# Substitutions in a minibinder against a bacterial Fe/B12 periplasmic-binding protein

The surface that this binder covers is built mostly from loops, with contributions from strands and helices, and it mixes aromatic and aliphatic side chains with charged ones. It belongs to a bacterial Fe/B12 periplasmic-binding domain-containing protein. The binder has 74 residues, arranged as an N-terminal loop followed by four helices.

Target sequence: MNIVSLCPSNTELLAYLGRLDDVIAVDQSSDWPPEVKRLPNVGPDLRIDIDQVEALKPDLVVASLSVPGMERNVEELARRRLPHLVLAPNTLDDIASDLLTLGEAIGETQKAADLVRRYREFLAEYRERAAAAEPVRLYWEWWPRPIFTPGGGNWLSELSELAGGRNVFADCPQASIQTEWDEVVARNPAHILLVWVGVQTKKMRPSAVTQRPKANETDAVRNGRIHLLEEALYCRPSPRLLVGLKKLAPLLHPSLFPPADDSDPLLGR

Starting binder sequence: MEIPFNDFSITGTIIYFLAAFLASKNKLSDSEFREVIEKLANLPEDDLYEILEEALDDDDDDDDLYEYIMGAIE

In silico complex, binder last:
Amino acid sequence: MNIVSLCPSNTELLAYLGRLDDVIAVDQSSDWPPEVKRLPNVGPDLRIDIDQVEALKPDLVVASLSVPGMERNVEELARRRLPHLVLAPNTLDDIASDLLTLGEAIGETQKAADLVRRYREFLAEYRERAAAAEPVRLYWEWWPRPIFTPGGGNWLSELSELAGGRNVFADCPQASIQTEWDEVVARNPAHILLVWVGVQTKKMRPSAVTQRPKANETDAVRNGRIHLLEEALYCRPSPRLLVGLKKLAPLLHPSLFPPADDSDPLLGR
Amino acid sequence: MEIPFNDFSITGTIIYFLAAFLASKNKLSDSEFREVIEKLANLPEDDLYEILEEALDDDDDDDDLYEYIMGAIE
């Protein structure tokens, strides 16, 4: 089977389903597992080379609509009658549904069902542990200029609850919110979580927040709770979010959750 | 300082953030916003890196960044 993946989260789903050997090309940004970097790339997510995709004669293209502008790719796949699936998850349950949908399409129905069972069991364990916590107010920052942050419609609001926290923008129904620093200050986060898209953790500094107007009016800044996190573990709608959860939960509540490690609960490594 | 975009997730998300910055400084119609997205998406990778370094630089004011991006996509 010849599979082309058009975004990093779709590539990660194929890895969990054990079908990377069938993947013949990926988008420019796919980087996990690391062996996918040696595959041909079909360009950046907004400029997928559909002529190249067609020339590869794929049995399935796994496409995305997670970013405005990706509609062009889907429209071209349809116009050229290339077999494709479109995945557009917003929630942790959507990721489970995507595993099942993709698993069925590639002949891995049983493996997908087993993965989803284990995924849901892991989430249920963390939900039970989190029930003992007083939720802490969390602010997630995807970008500083202008500020972009997840709302209640994004999986990070659910991940926050599972870690014993609460997204300060959980009351907003959108998946993504553009806002101002004054609004963040007014919501007074207890922890600030920097996950700037495309920026390595070591390139971010707490001073980027502490130097902002009124920053010392937040509990997070007063108590030195500005965390520099790996965006790849939080900003991709794939089971890798469980690795992110394993790191976040003990950061917020070290007495309620196991110590952080890098092991993947679905892959055993 | 170098920001490695090619190792991370969604380039289109970053391009969207840059377009949102431009829109925050001058109102854009829906068609103008899409045109900005298209122009940013067509930039060479090195030019996009340079813009992102400027966007994350604390010392640049918004007017300078705005003119920088507009110059790059003209």

None of these binders has been made or assayed; all structures and binding effects are predictions. Each variant is compared with the parent sequence, the best design up to that point.

## E2N/S24K

Binder Glu2 makes a backbone hydrogen bond to target Lys203, while Ser24, in helix 1, only grazes target Gln178. The variant is predicted to bind more tightly. Asn2 has little contact with the target, but Lys24 forms a salt bridge with target Glu180. That charge pair is the likeliest explanation, although neither substitution is tried alone. Both enter the parent sequence.

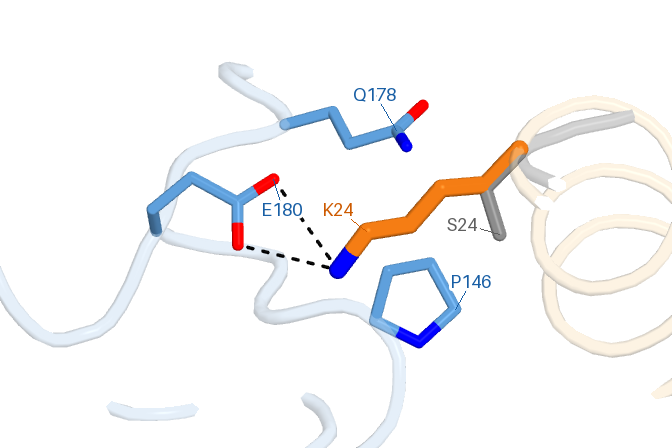
S24K beside target Pro146, Gln178 and Glu180, with the old side chain gray, the new one orange and target residues blue. Here and below, any dashes link polar atoms that lie close in one sampled model; the description keeps to bonds found in a majority of the models.

## I10V/I14V

Ile10, in the binder's N-terminal loop, rests against target Ser29 and Gly198, and Ile14, in helix 1, brushes target Val197. Shortening both is predicted to be harmless. Val10 keeps the same partners and Val14 settles against target Trp143 and Val197, which suggests that the missing methyl groups matter little. The parent sequence stays unchanged.

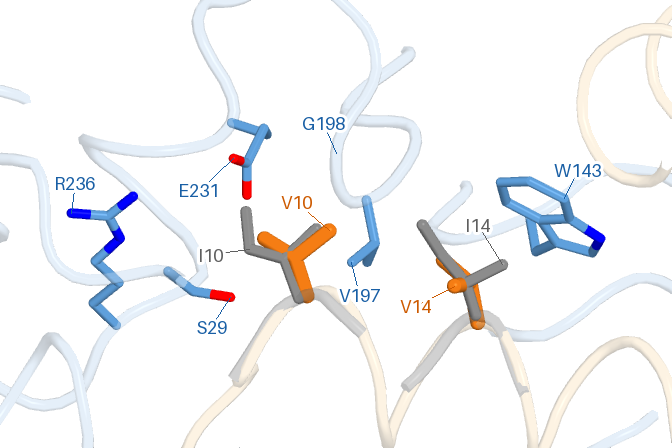
I10V/I14V with target Ser29, Trp143, Val197 and Gly198.

## F5K/D60M

Binder Phe5 lies against target Val67 and Ser176, and Asp60, another loop residue, hydrogen-bonds through its backbone to target Arg145. Predicted binding is about the same, and neither substitution is kept. Met60 preserves the bond, which needs no particular side chain. Lys5 makes only glancing contacts, but binder Asn2 and Pro4 now meet target Pro68, perhaps compensating for the ring.

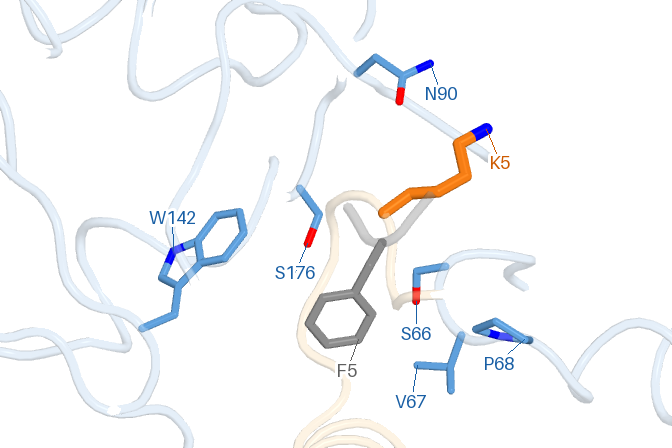
F5K with target Val67, Pro68, Trp142 and Ser176.

## A41Y/D57N

Ala41, in binder helix 2, sits against target Leu46 and Arg47; loop residue Asp57 scarcely reaches target Arg145. This variant is a poorer predicted binder and is set aside. Tyr41 adds a hydrogen bond to the Leu46 backbone, yet binder Ile15 loses Leu46 and binder Tyr16 loses target Phe148. The larger side chain may disturb the seating of helix 1.

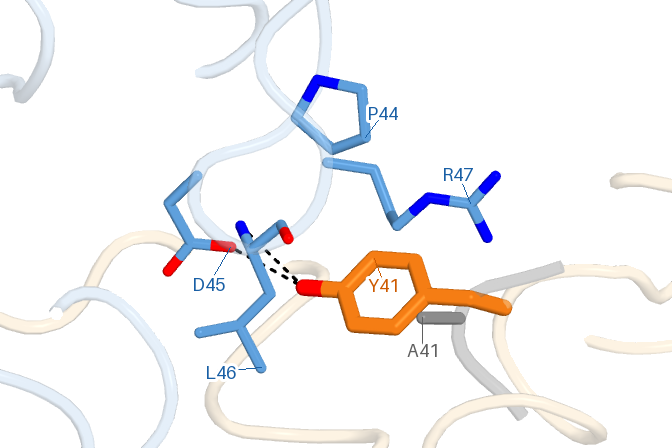
A41Y with target Pro44, Asp45, Leu46 and Arg47.

## I10V/E45P

Binder Ile10 contacts target Ser29 and Gly198, and Glu45, in helix 3, lightly touches target Gln28. The pair brings neither a predicted gain nor a loss, so the parent sequence stands. Val10 keeps Ser29 but not Gly198, and Pro45 remains at the fringe of the interface, where proline appears to be tolerated.

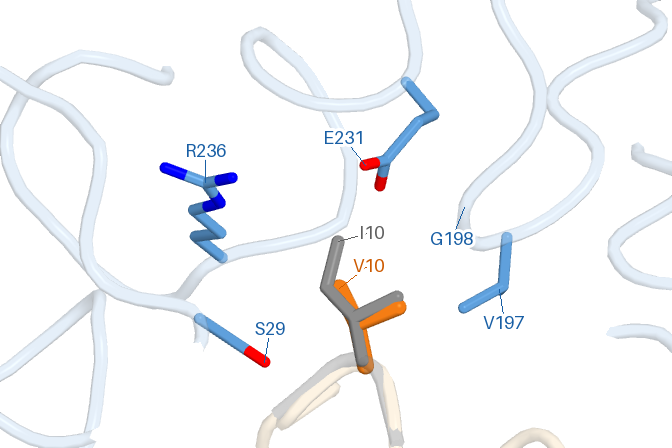
I10V with target Ser29, Val197 and Gly198.

## N2Q/I10R/F21W

Binder Asn2 skims target Gln174 and Ser176, Ile10 lies against Ser29 and Gly198, and Phe21, in helix 1, leans on target Arg145. Together the substitutions are predicted to weaken binding, and they are dropped. Gln2 has no lasting contact, while Trp21 covers target Arg145 and Pro146. Arg10 forms salt bridges with target Asp31 and Glu231 but also approaches target Arg236, whose repulsion may offset them.

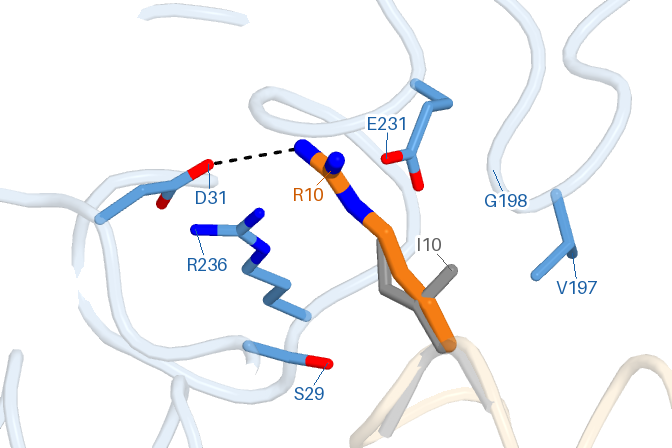
I10R with target Ser29, Asp31, Glu231 and Arg236.

## D7G/I10N/A20M

In the binder's loop, Asp7 hydrogen-bonds to target Ser9 and Ser66, and Ile10 touches target Ser29 and Gly198. Ala20, in helix 1, fits against target Pro146 and Phe148. The result is a large predicted loss, and the variant is discarded. Asn10 hydrogen-bonds to target Asp45, Met20 retains only Phe148, and Gly7 makes just faint contacts. Binder Phe8 also leaves target Trp142 and Val197, so removing the aspartate may unsettle the loop, though all three changes could contribute.

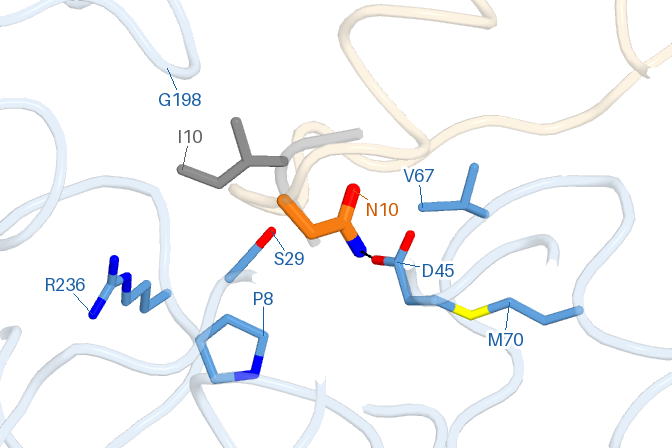
I10N with target Pro8, Ser29, Asp45 and Gly198.

## E38Q/L65D

Glu38, in binder helix 2, forms salt bridges with target Arg47 and Arg72, while Leu65, in helix 4, lies along target Arg145. The variant is predicted to bind far more weakly and is not kept. Neutral Gln38 offers only a hydrogen bond to Arg72, and Asp65 trades nonpolar contact for a salt bridge with Arg145. The new charge pair apparently cannot replace what the two positions give up.

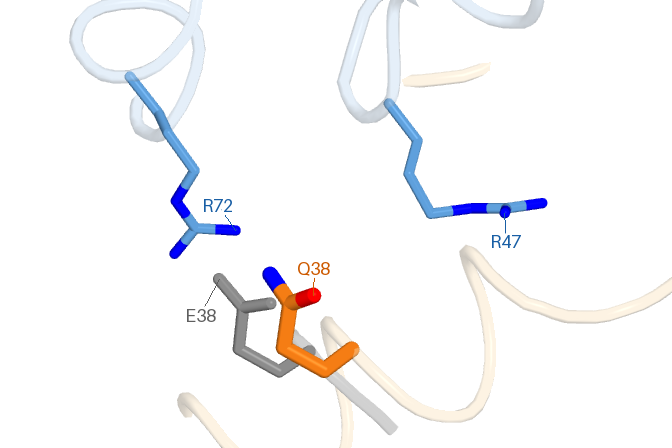
E38Q with target Arg47 and Arg72.

## G12R/T13K/Y16V

Along binder helix 1, Gly12 makes a backbone hydrogen bond to target Asp45, Thr13 touches target Val197, and Tyr16 meets target Phe148. These substitutions are predicted to be very harmful, and none is retained. Arg12 hydrogen-bonds to the target backbone at Val67 and Pro68, and Lys13 does so at Cys235, but Val16 loses steady contact and the binder shifts. The long side chains probably do not fit where the helix originally sits.

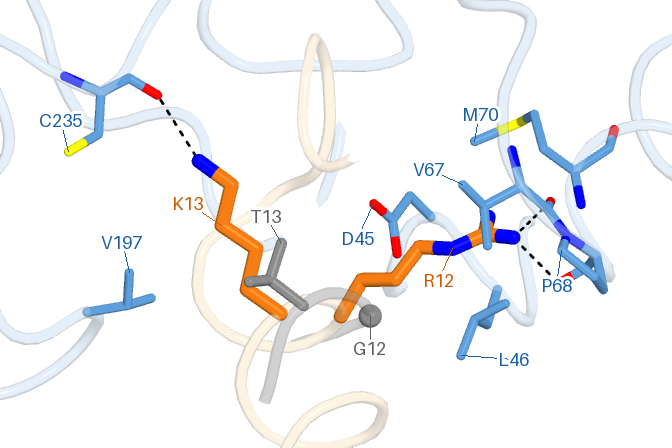
G12R/T13K with target Asp45, Val67, Pro68, Val197 and Cys235.

## N6T/I10G/L52A

In the binder's loop, Asn6 hydrogen-bonds to target Asn90 and pairs backbones with target Ser66, while Ile10 contacts Ser29 and Gly198. Leu52, in helix 3, touches target Trp143. The variant is a better predicted binder and becomes the parent sequence. Thr6 keeps the backbone pairing and rests on Asn90, whereas Gly10 and Ala52 hardly reach the target. Elsewhere, binder Ile14 gains target Gly198, and binder Glu53 hydrogen-bonds to target Thr201. Smaller side chains may let their neighbors settle closer, but no single substitution can be credited.

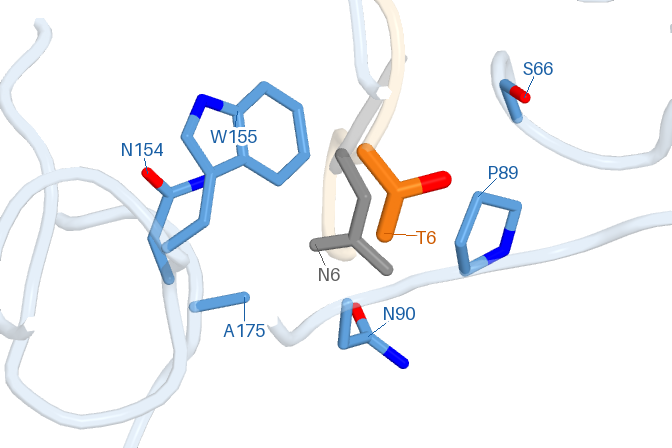
N6T with target Ser66, Asn90, Asn154 and Trp155.

## T13Y/L56R/D62Y

Binder Thr13 touches target Val197, and Leu56, in helix 3, nestles among target Trp143, Pro144, Trp196, Val199 and Thr201. Asp62, in helix 4, forms a salt bridge with target Arg145. Predicted binding is much weaker, so the parent sequence is retained. Tyr13 and Arg56 both find hydrogen bonds to the target backbone, but Tyr62 gives up the salt bridge. That loss, and the placement of a charge in the largely nonpolar site around position 56, are plausible causes.

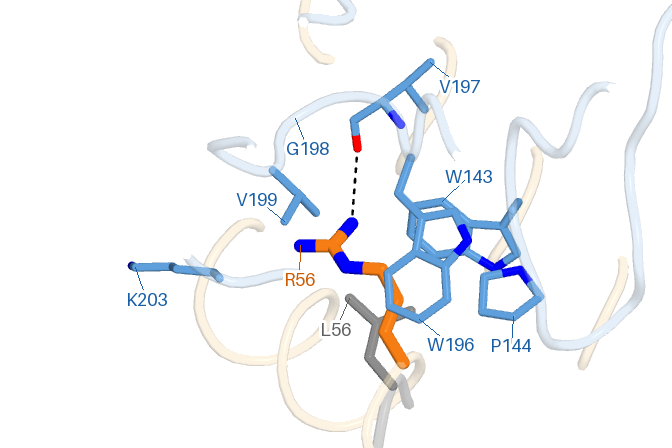
L56R with target Trp143, Pro144, Trp196, Val197 and Val199.

## F21Y/D61H

Binder Phe21 rests on target Arg145, which the binder's loop residue Asp61 only grazes. A large predicted loss follows, and both substitutions are rejected. Tyr21 contacts target Arg145 and Pro146, His61 has no stable partner, and binder Phe17 and Leu56 lose target Val197 and Val199, respectively. Removing negative charge near Arg145 may contribute, but the contacts do not explain the size of the effect.

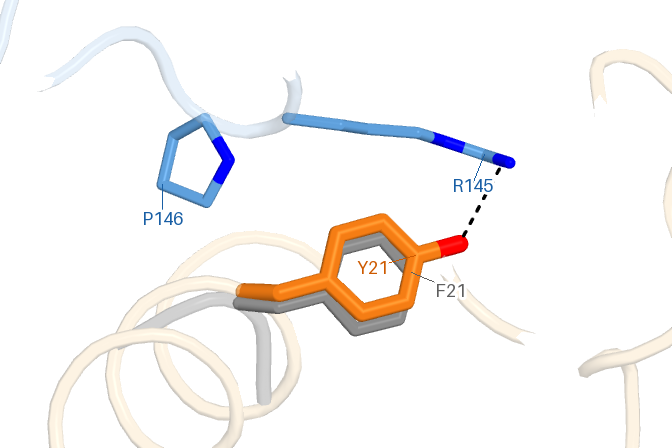
F21Y with target Arg145 and Pro146.

## F8E/Y49Q

Phe8, in the binder's loop, lies against target Trp142, Val197 and Cys235 and pairs backbones with Cys235. Tyr49, in helix 3, just reaches target Gly198. The pair is predicted to strengthen binding and is carried forward. Gln49 stays peripheral, while Glu8 turns to target Cys7, Pro8 and Ser9, hydrogen-bonding to that serine's side chain and backbone. Binder Thr6 also gains hydrogen bonds to target Asn90 and Asn154. A carboxylate suits hydroxyl and amide donors, so the gain may reflect a better-anchored loop.

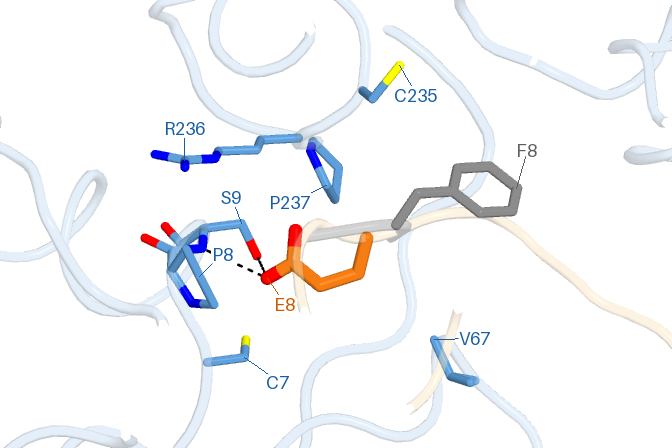
F8E with target Cys7, Pro8, Ser9 and Cys235.

## I14Q/A55Y

Binder Ile14 now sits against target Gly198 and Val199, and Ala55, in helix 3, makes a backbone hydrogen bond to target Arg145. The variant is predicted to bind more weakly and is left behind. Gln14 hydrogen-bonds to the backbone of target Val197, and Tyr55 to target Trp143 and the Arg145 backbone. Polar groups must shed water to form such bonds, which may leave too little benefit to replace the isoleucine's packing.

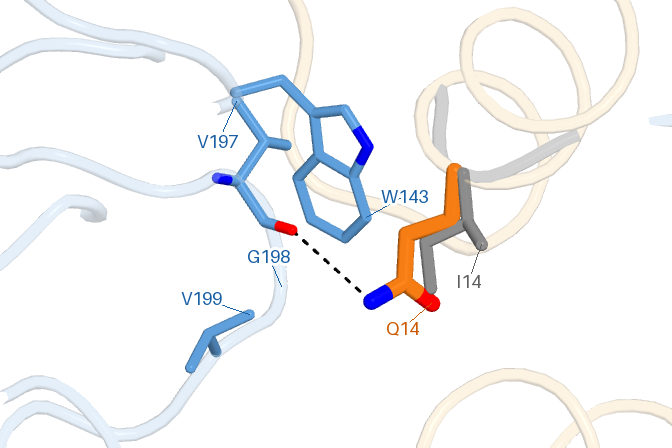
I14Q with target Trp143, Val197, Gly198 and Val199.

## F17V/A52L

Phe17, in binder helix 1, lies among target Trp142, Trp143 and Phe148, while binder Ala52 brushes target Trp143 and Val199. This is a much poorer predicted binder, and it is not adopted. Leu52 regains Trp143, but Val17 no longer reaches Trp142. Valine is probably too small for this aromatic cluster, although restoring the leucine may also undo part of an earlier gain.

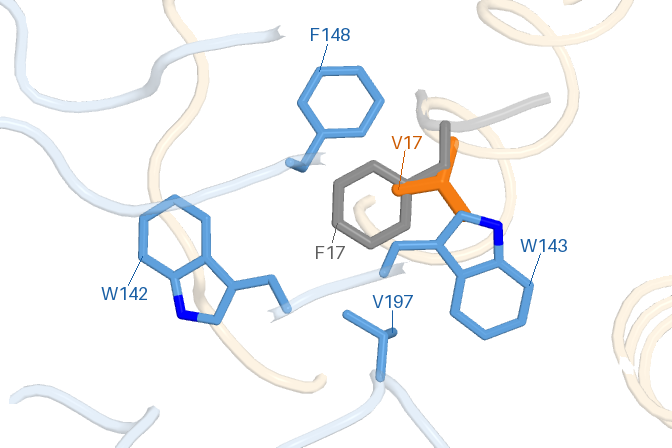
F17V with target Trp142, Trp143, Phe148 and Val197.

## E2N/N6T/F8E/I10G/S24K/Y49Q/L52A

The best design combines these seven substitutions. It is a far better predicted binder than the starting design, and its interface is modelled with confidence.

Final binder sequence: MNIPFTDESGTGTIIYFLAAFLAKKNKLSDSEFREVIEKLANLPEDDLQEIAEEALDDDDDDDDLYEYIMGAIE

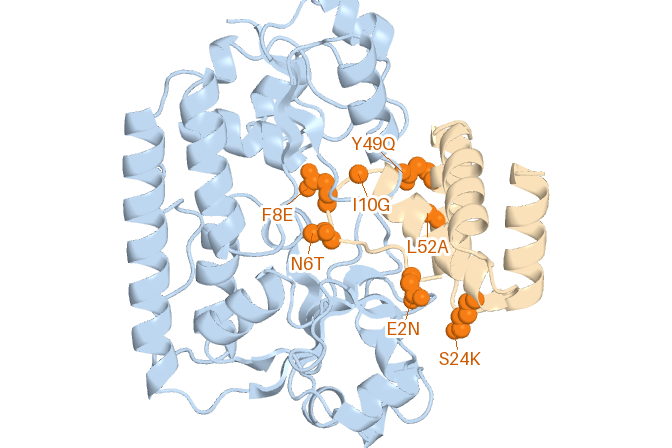
The final complex, with the target pale blue, the binder pale orange and the side chains that differ from the start as orange spheres.

## What the target wants from a binder

The predictions favor a nonpolar center, with binder Tyr16 and Phe17 on the target's aromatic cluster, Ile14 against target Val199, and Leu56 beside target Trp143 and Trp196. Around it they favor complementary charges: binder Lys24 for target Glu180, Glu38 for target Arg47 and Arg72, and Asp62 for target Arg145, which binder Phe21 and Leu65 also flank. In the N-terminal loop, the preferred design hydrogen-bonds through Thr6, Asp7 and Glu8, and it keeps positions 10 and 52 small.

Because the substitutions come in groups, advice about any one position remains an inference. The predictions argue against bulk at binder positions 12, 13, 20, 41 and 55, arginine at 10 or 56, shrinking the central aromatic side chains, and removing the acids that face target arginines. They also suggest that an added hydrogen bond or salt bridge is of little use when it costs packing or charge pairing at the heart of the interface.